User: A binder for this site has to satisfy two demands at once: greasy side chains must cover an exposed oily strip, and charged ones must answer the acids and bases around it without burying a charge that has no partner. The target is adenylyl-sulfate kinase from Verrucomicrobium, and the binder is a 63-residue minibinder. Here are the two chains.
Target: MTACSSCPPPSAHSSQPVYWFYGRSGAGKTTLLWEVAARLEERGRKVFCLDGDELRRGLCRDLGFTEEHRNENHRRAAEVAGLAAQQGLTVLVATMAPRAAYRDAVAAVLGQRLRWFYVNASLETCCRRDPKGLYQRPSGAGHPQDVPFEPPAGEHLHVTLNTEETSIASCVAIALEQIAREECSADGVEVSP
Starting binder: MKLTEQEQIRNLLQAIIDIQEKFGSFSGEPASKEEIREFLLKKGFVNPEMLVNLLDKIQKKLQ

Modelled complex:
């Protein structure tokens, strides 16, 4: 029995999208990533997740907070995400991606697989939430504002999730609906010989 | 202990991290496929060839 009455599960082939949640530290990216992942897994999806905190604990453990290192962090995440998607995994990523240059580097690696989920909350709200304590760091020591968060441009805006104005549960539902829509489209028309 | 397929996928990022710690960082010498396979089997991965190939590609791509 399908989990979606109008769409079958996606095929496990190389057409799998990579869903990239980005936004300010404290906007809700990690919560959204794991809630969406759990719901996709309940629907039988093979879900692979990359979260910025986990990246810095391992894959990007050698990287600090210079511009070069932040760009390399995003490049590594994109390369791993793309390879995982090529294996048929549903891939979810969450990073701050504060600069257009980082977003462009990700897009250069992932191409047509890439779907941006902008997790939007004001700086004031993100500072108040500060679930990881990162806004307590000194300037220059990995503080989220060490790099200004550049307003997203149109090429980086596929879906906007307004966590300040909309509950986390509603944002999860919006993300899941868009993912279902993308996976319906990505399956294309099966041509019978 | 043998892992289910979904448990293997959930553990993949940690497996990447563990392999990098055991065999070096991206700036060091990459693990061989044989070393990756042995490591995954010890962790309970079942029929790990897809993951061995993926991890090998990740190491090479990120050098």
């Amino acid at each position: 029995m399908t989990a979606c009455s109008s769409c079958p599960p996606p095929s496990a082939h190389s057409s799998q999208p990579v869903y990239w949640f980005y936004g300010r530290s404290g906007a809700g990216k990690t919560t959204l990533l794991w809630e969406v992942a759990a719901r996709l897994e309940e629907r039988g999806r093979k879900v692979f997740c990359l979260d910025g905190d986990e990246l810095r604990r391992g894959l990007c453990r050698d990287l600090g907070f210079t511009e070069e290192h932040r760009n390399e962090n995003h490049r590594r995440a994109a390369e791993v995400a793309g390879l995982a998607a090529q294996q048929g995994l549903t891939v979810l990523v969450a990073t701050m991606a504060p600069r257009a240059a980082y977003r462009d580097a990700v897009a250069a690696v992932l191409g047509q697989r890439l779907r941006w989920f902008y997790v939007n909350a004001s700086l004031e709200t993100c500072c108040r939430r500060d679930p990881k304590g990162l806004y307590q760091r000194p300037s220059g020591a990995g503080h989220p504002q060490d790099v200004p968060f550049e307003p997203p441009a149109g090429e980086h805006l596929h879906v906007t999730l307004n966590t300040e104005e909309t509950s986390i549960a509603s944002c999860v539902a919006i993300a899941l609906e868009q993912i279902a829509r993308e996976e319906c489209s990505a399956d294309g028309v099966e041509v019978s010989p | 202990m043998k892992l289910t397929e979904q448990e293997q996928i959930r553990n993949l990022l940690q497996a990447i991290i563990d392999i990098q710690e055991k065999f070096g960082s991206f700036s060091g010498e990459p693990a061989s496929k044989e070393e990756i396979r042995e490591f995954l089997l010890k962790k309970g991965f079942v029929n790990p060839e897809m993951l061995v190939n993926l991890l090998d590609k990740i190491q090479k791509k990120l050098q």
How does the starting design meet the target?

Model: Through two helices. On helix 1, the binder's I9, L12, L13, I16 and I17 cover the target's F48, L50 and L59 and their surroundings, while E5 pairs with the target's K46, R10 with its E41 and E21 with its R61. On helix 3, the binder's L54, K57 and I58 lie against the target's V80, L83, A84 and Q87. Everything here is computed, structures and effects on binding alike; none of these proteins has been made or tested.

User: Start near the end of helix 3. Tell me what K61Q does to predicted affinity for the target.

Model: In the parent, the binder's K61 rests against the target's E79 and L83. The mutation lowers predicted affinity, by a wide margin, and the parent stays as it is. The model finds no dependable bound pose for Q61, so no new contacts can be read. A likely reason is charge: glutamine is polar but neutral, so it can't offer the target's acidic E79 the attraction that lysine can.

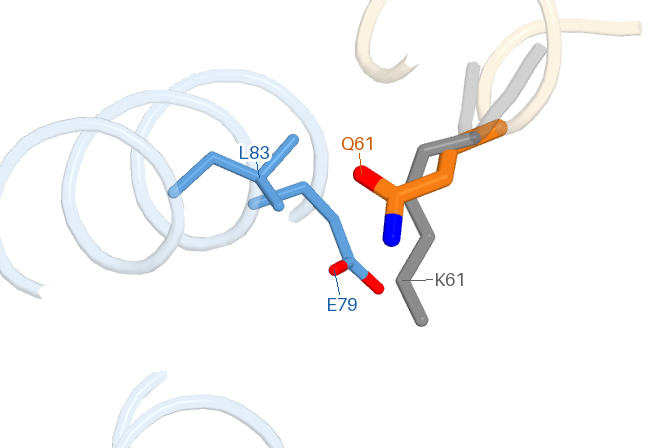
K61Q laid onto the parent's pose, with the old side chain in gray, the new one in orange and the target's E79 and L83 in blue. The close-ups each come from a single predicted structure, whose polar contacts are dashed; some don't hold up in repeat predictions, and the text doesn't count them.

User: Now three together: Q20L, F26A and L54F. I hope you don't mind my asking, but does this variant reduce how well the binder is predicted to hold onto the target?

Model: First, the old contacts. The binder's Q20, on helix 1, has no steady contact with the target; F26, in a loop, covers the target's L59; and L54, on helix 3, sits against the target's L83, A84 and Q87. Yes, the predicted hold is much reduced, and the parent is kept. The bound pose is too uncertain to show what the new side chains do. F26A removes an aromatic ring from L59, which may hurt, but the three mutations can't be separated.

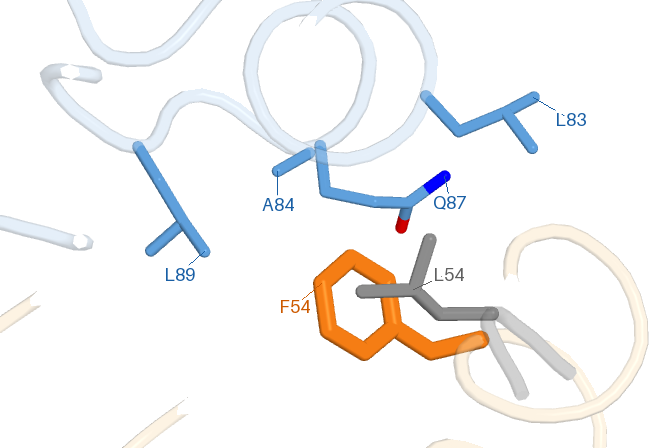
L54F laid onto the parent's pose, near the target's L83, A84, Q87 and L89.

User: Predict the direction in which I16F shifts affinity for the target.

Model: The binder's I16 is on helix 1, against the target's L59. Upward; affinity is predicted to rise by a large margin, and I16F is carried forward into the new parent. F16 still covers L59, though the neighboring L13 no longer reaches the target's E54. The probable gain is a larger, aromatic surface against a greasy leucine, with nothing polar added.

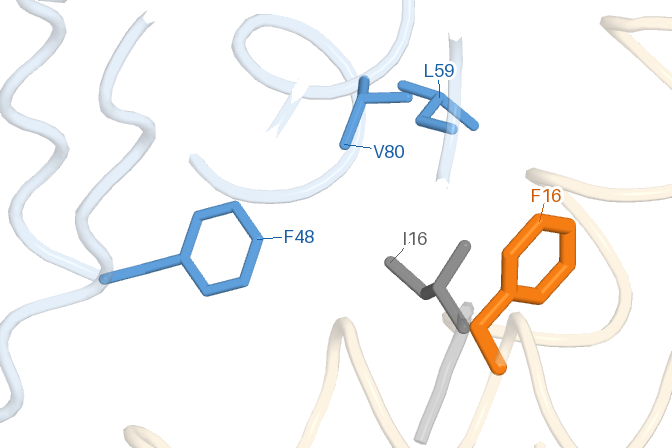
I16F in the modelled complex, with the target's F48, L59 and V80.

User: With F16 in place, tell me what Q20V does to predicted affinity.

Model: The binder's Q20 lies one helical turn further along helix 1 and makes no steady contact with the target. The mutation lowers predicted affinity sharply, so Q20 stays. The variant has no trustworthy bound pose, and the parent's contacts don't explain the loss. One possibility is that a polar side chain suits this position better than a greasy one.

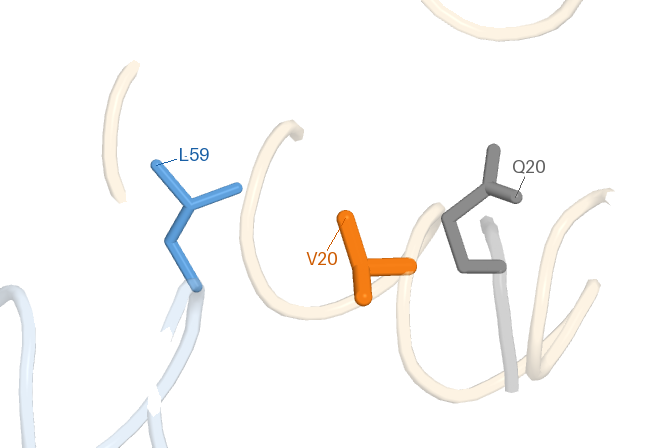
Q20V laid onto the parent's pose, with the target's L59.

User: Consider E5D, L12F and E21D on helix 1. Does this variant reduce how well the binder is expected to hold on?

Model: In the parent, the binder's E5 pairs with the target's K46, L12 covers the target's F48, and E21 pairs with the target's R61. Yes, the predicted hold is much weaker, and the parent is unchanged. Yet D5 and D21 keep their salt bridges and F12 still meets F48. The model even adds hydrogen bonds from the binder's Q6 to the target's E41 and to the backbone of V47, plus a salt bridge between the binder's K61 and the target's E79. So the contacts don't account for the drop. Aspartate is shorter than glutamate and phenylalanine bulkier than leucine, so strain is possible, but no single mutation can be blamed.

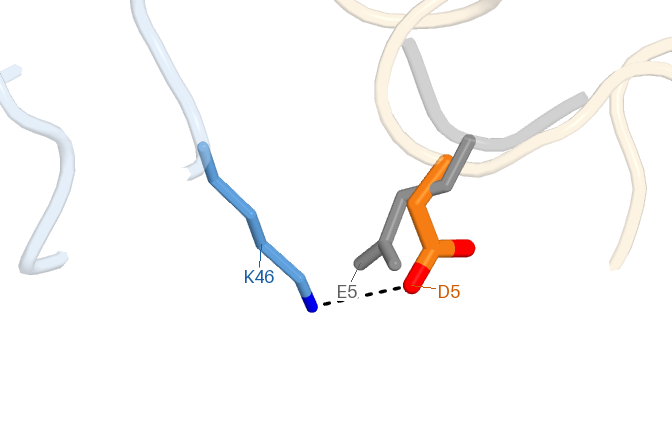
E5D in the modelled complex, beside the target's K46.

User: What about L13P? Predict the direction in which it shifts affinity.

Model: The binder's L13 is in the middle of helix 1 and, in this parent, only grazes the target's L50 and L59. Downward; affinity is predicted to drop a long way, and L13 is retained. P13 does touch the target's F48, and the binder's K61 gains a salt bridge with the target's E79, so a shortage of contacts isn't the obvious cause. More likely, proline disturbs the helix, since it fits poorly in the middle of one.

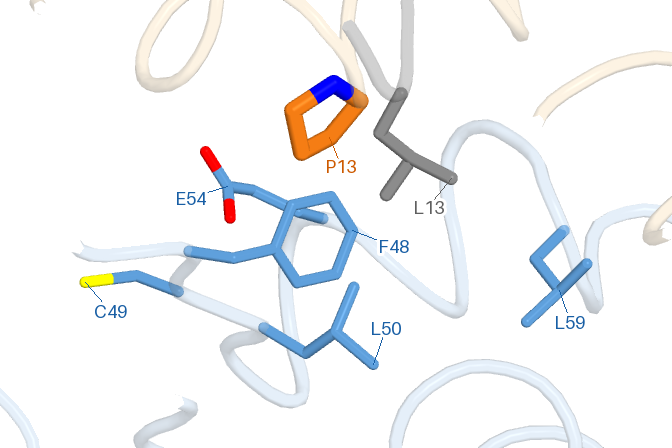
L13P in the modelled complex, with the target's F48, C49, L50, E54 and L59.

User: Next, F16Y, L54I and K61M at once. Tell me what they do to predicted affinity for the target.

Model: The binder's F16 covers the target's L59, L54 meets the target's L83, A84 and Q87, and K61 lies against the target's E79 and L83. Together the mutations lower predicted affinity by a large margin, and the parent stands. The binder shifts in its modelled pose. Y16 has only slight contact with the target's G58 and L59, I54 keeps only Q87, and M61 keeps only E79. The binder's E21 also loses its salt bridge with the target's R61, and its I58 loses L83. Y16's added polar group may sit poorly by L59, and M61 has no charge to offer E79, but the shares can't be divided.

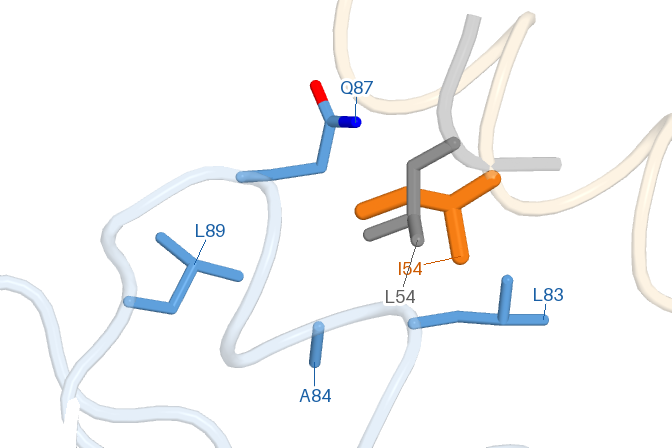
L54I in the modelled complex, with the target's L83, A84, Q87 and L89.

User: Here is a set on and just before helix 3: N47D, L51F and N53D. Does it reduce how well the binder is predicted to hold the target?

Model: None of the binder's N47, L51 or N53 has a steady contact with the target. No, the predicted hold becomes firmer, by a clear margin, and all three mutations are carried forward along with I16F. D47, F51 and D53 don't steadily touch the target either, so the contacts don't explain the gain. The set adds two negative charges and one aromatic ring to the binder. Any benefit may come through the binder's own fold, and nothing shows which mutation matters.

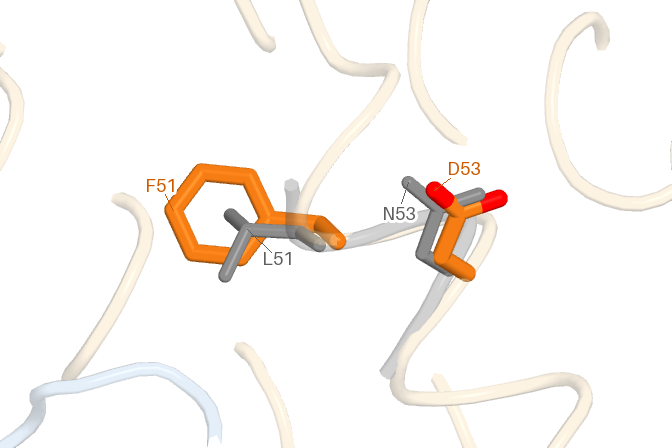
N53D and L51F in the modelled complex, where no target residue is close enough to be drawn.

User: From this new parent, take L13P with K22E and E38A. Which way does affinity shift?

Model: The binder's L13 now rests on the target's L50, while K22 on helix 1 and E38 on helix 2 have no steady target contact. Downward; affinity is predicted to drop, though less drastically than in most of the losing variants so far. The parent is kept. P13 meets the target's F48 instead of L50, and E22 and A38 stay out of contact. Proline's poor fit in a helix could again be the cause, but K22E also reverses a charge, so the blame remains shared.

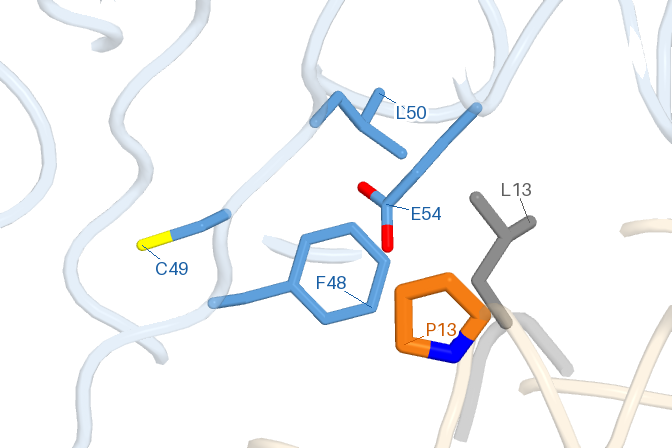
L13P, from the variant with K22E and E38A, with the target's F48, C49, L50 and E54.

User: Swap the companions: L13P with E38A and V46T. Tell me what that does to predicted affinity.

Model: As before, the binder's L13 touches the target's L50 and E38 touches nothing steadily; nor does V46, in the loop before helix 3. The variant lowers predicted affinity heavily, and the parent remains. P13 reaches both F48 and L50 on the target, while A38 and T46 make no steady contact. Since P13 has gained a neighbor rather than lost one, contacts alone don't explain the result. V46T puts a polar group where a greasy one was, which may add to the harm.

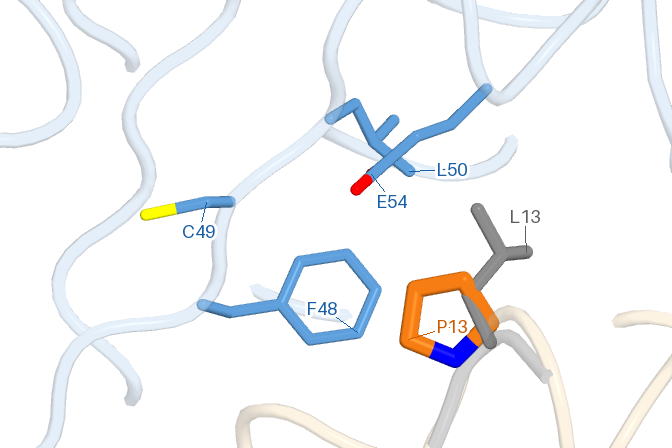
L13P, from the variant with E38A and V46T, with the target's F48, C49, L50 and E54.

User: And L13P alone in this parent? Does it reduce the predicted hold?

Model: The old contact is the same, the binder's L13 against the target's L50. Yes, the predicted hold is reduced, plainly but not drastically, and L13 stays. P13 touches the target's F48 and L50, and the binder's K61 gains a salt bridge with the target's E79. This variant isolates the mutation in the current parent: proline costs predicted affinity even with those contacts present, which fits a disturbed helix better than a lost contact.

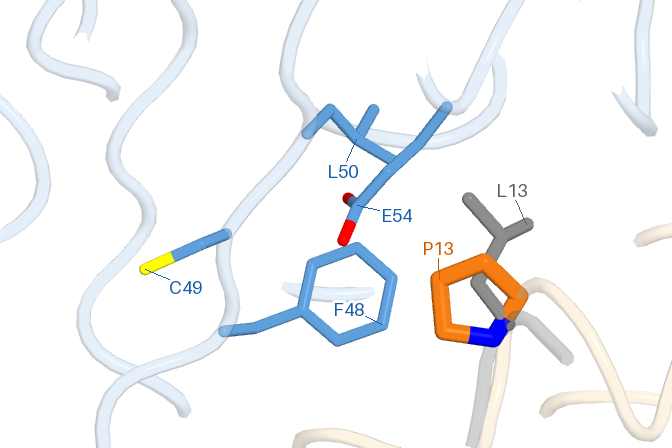
L13P as a single mutation, with the target's F48, C49, L50 and E54.

User: Predict the direction for I19Y.

Model: The binder's I19 is on helix 1 and has no steady contact with the target. Downward; affinity is predicted to drop severely, so I19 is kept. The model can't place Y19 reliably against the target. As I19 isn't a contact residue, it may serve the binder's own packing, where a larger side chain with a polar group could fit badly.

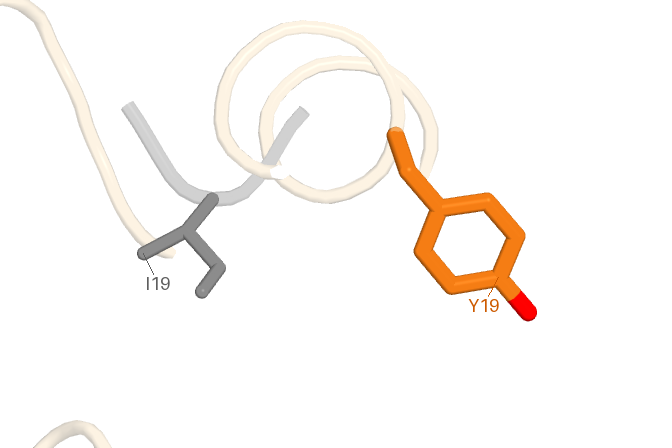
I19Y laid onto the parent's pose, where no target residue is close enough to be drawn.

User: Try L13P with two loop mutations, A31L and F45Y. What do they do to predicted affinity?

Model: The binder's L13 touches the target's L50; A31 and F45 have no steady target contact. Together the mutations lower predicted affinity greatly, and the parent is unchanged. P13 meets the target's F48, L31 and Y45 stay out of contact, and the binder's M50 gains the target's L89. That extra greasy contact doesn't rescue the variant. Proline in the helix is a likely contributor, while the parts played by L31 and Y45 are unknown.

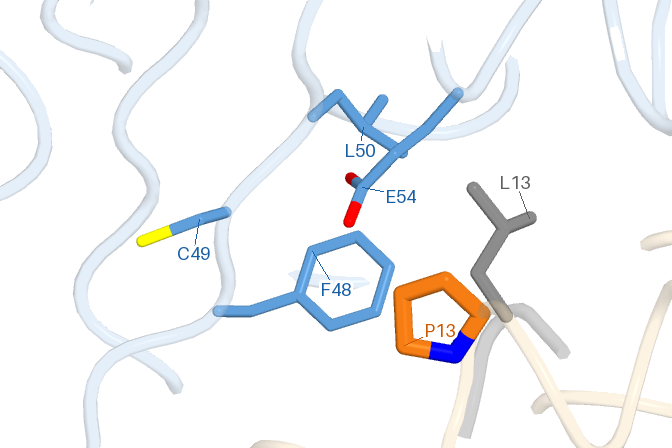
L13P, from the variant with A31L and F45Y, with the target's F48, C49, L50 and E54.

User: Does L41I, on helix 2, weaken the predicted hold?

Model: The binder's L41 has no steady contact with the target. No, the predicted hold is essentially unaffected, and with no gain to carry forward, the parent keeps L41. I41 makes no steady contact either. Leucine and isoleucine are equally greasy and the same size, so a small effect away from the interface is unsurprising.

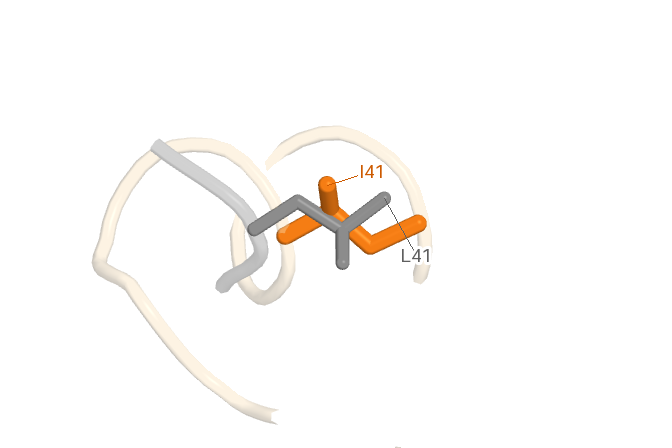
L41I in the modelled complex, where no target residue is close enough to be drawn.

User: Now Q20V with A31L and F45Y. Which direction?

Model: None of the binder's Q20, A31 or F45 steadily touches the target. Downward; affinity is predicted to fall a long way, and the parent stays. No bound pose is reliable enough to show new contacts. Q20V was also harmful by itself in the earlier parent, so losing the polar side chain may matter here too, but this set doesn't isolate it.

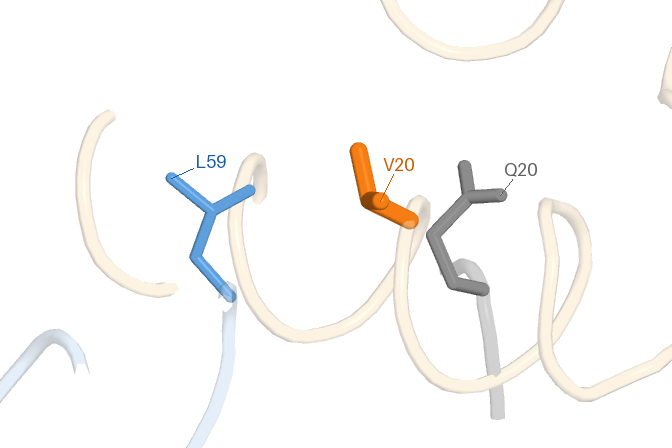
Q20V, from the variant with A31L and F45Y, laid onto the parent's pose with the target's L59.

User: And Q20V with F45Y and D56N? Tell me what happens to predicted affinity.

Model: Again, the binder's Q20 and F45, and D56 on helix 3, lack steady target contacts. The set lowers predicted affinity strongly, and nothing is carried forward. The model gives no firm binding arrangement. D56N removes a negative charge and Q20V a polar group; either could matter, and the contacts don't say which.

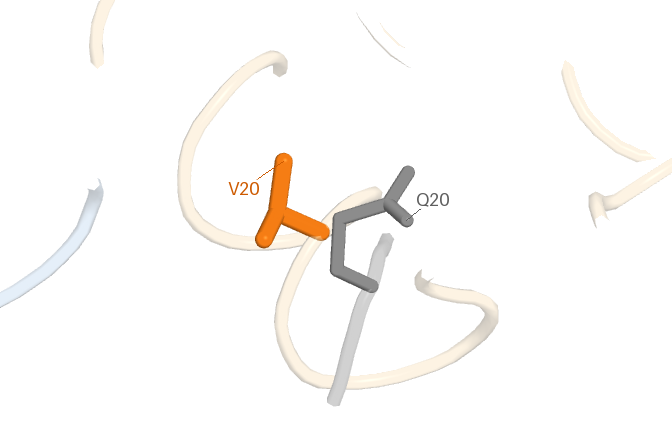
Q20V, from the variant with F45Y and D56N, laid onto the parent's pose, where no target residue is close enough to be drawn.

User: Does Q6Y reduce how well the binder is predicted to hold on?

Model: The binder's Q6, near the start of helix 1, lies against the target's E41. Yes, the predicted hold is much reduced, and Q6 stays. Y6 has no dependable modelled position at the interface. Tyrosine is far bulkier than glutamine, so it may simply not fit beside E41.

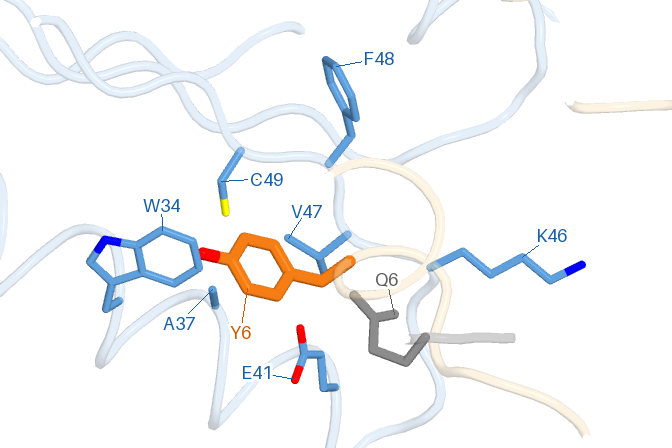
Q6Y laid onto the parent's pose, with the target's W34, A37, E41, K46, V47, F48 and C49.

User: Which design comes out best, and what does this target want from a binder?

Model: The best design carries I16F, N47D, L51F and N53D, and its predicted affinity is far above the starting design's.
Final binder: MKLTEQEQIRNLLQAFIDIQEKFGSFSGEPASKEEIREFLLKKGFVDPEMFVDLLDKIQKKLQ

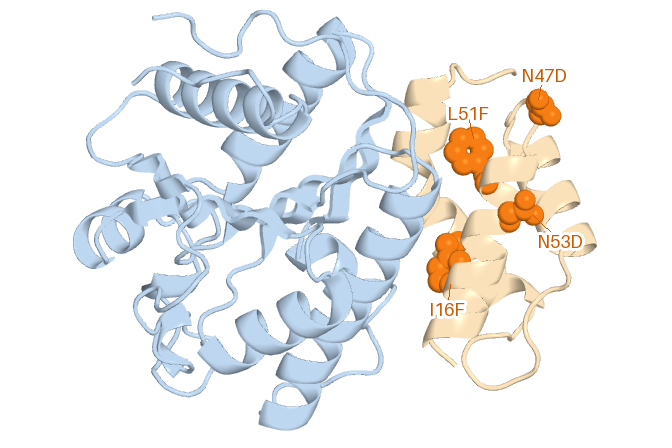
The whole final complex, with the target in pale blue, the binder in pale orange and the side chains that differ from the start as orange spheres.

The predictions favor a greasy face on helix 1: the binder's I9, L12, L13, F16 and I17 over the target's F48, L50, L59 and nearby residues. At 16, a large aromatic side chain is preferred to isoleucine; tyrosine there appeared only in a losing group, so its own effect is open. Position 13 wants leucine rather than proline, which lost in every variant that carried it, twice as the only mutation.

Around that face, charges should match: the binder's E5 with the target's K46, R10 with E41, and E21 with R61. Shortening both glutamates was unfavorable only alongside L12F, so that warning is tentative. Q6 should not become tyrosine.

On helix 3, the binder's L54, K57 and I58 cover the target's V80, L83, A84 and Q87, with M50 also at Q87. Phenylalanine and isoleucine at 54 both came in losing groups, so neither is settled. K61, beside the target's E79, is best left as lysine: glutamine alone was costly, and methionine fared badly in company.

Positions off the interface count too. Q20V and I19Y are each predicted to be very costly alone, L41I hardly matters, and N47D, L51F and N53D help as a set whose shares are unknown. The predictions favor keeping Q20 polar and I19 greasy, and checking the binder's own fold as carefully as its contacts.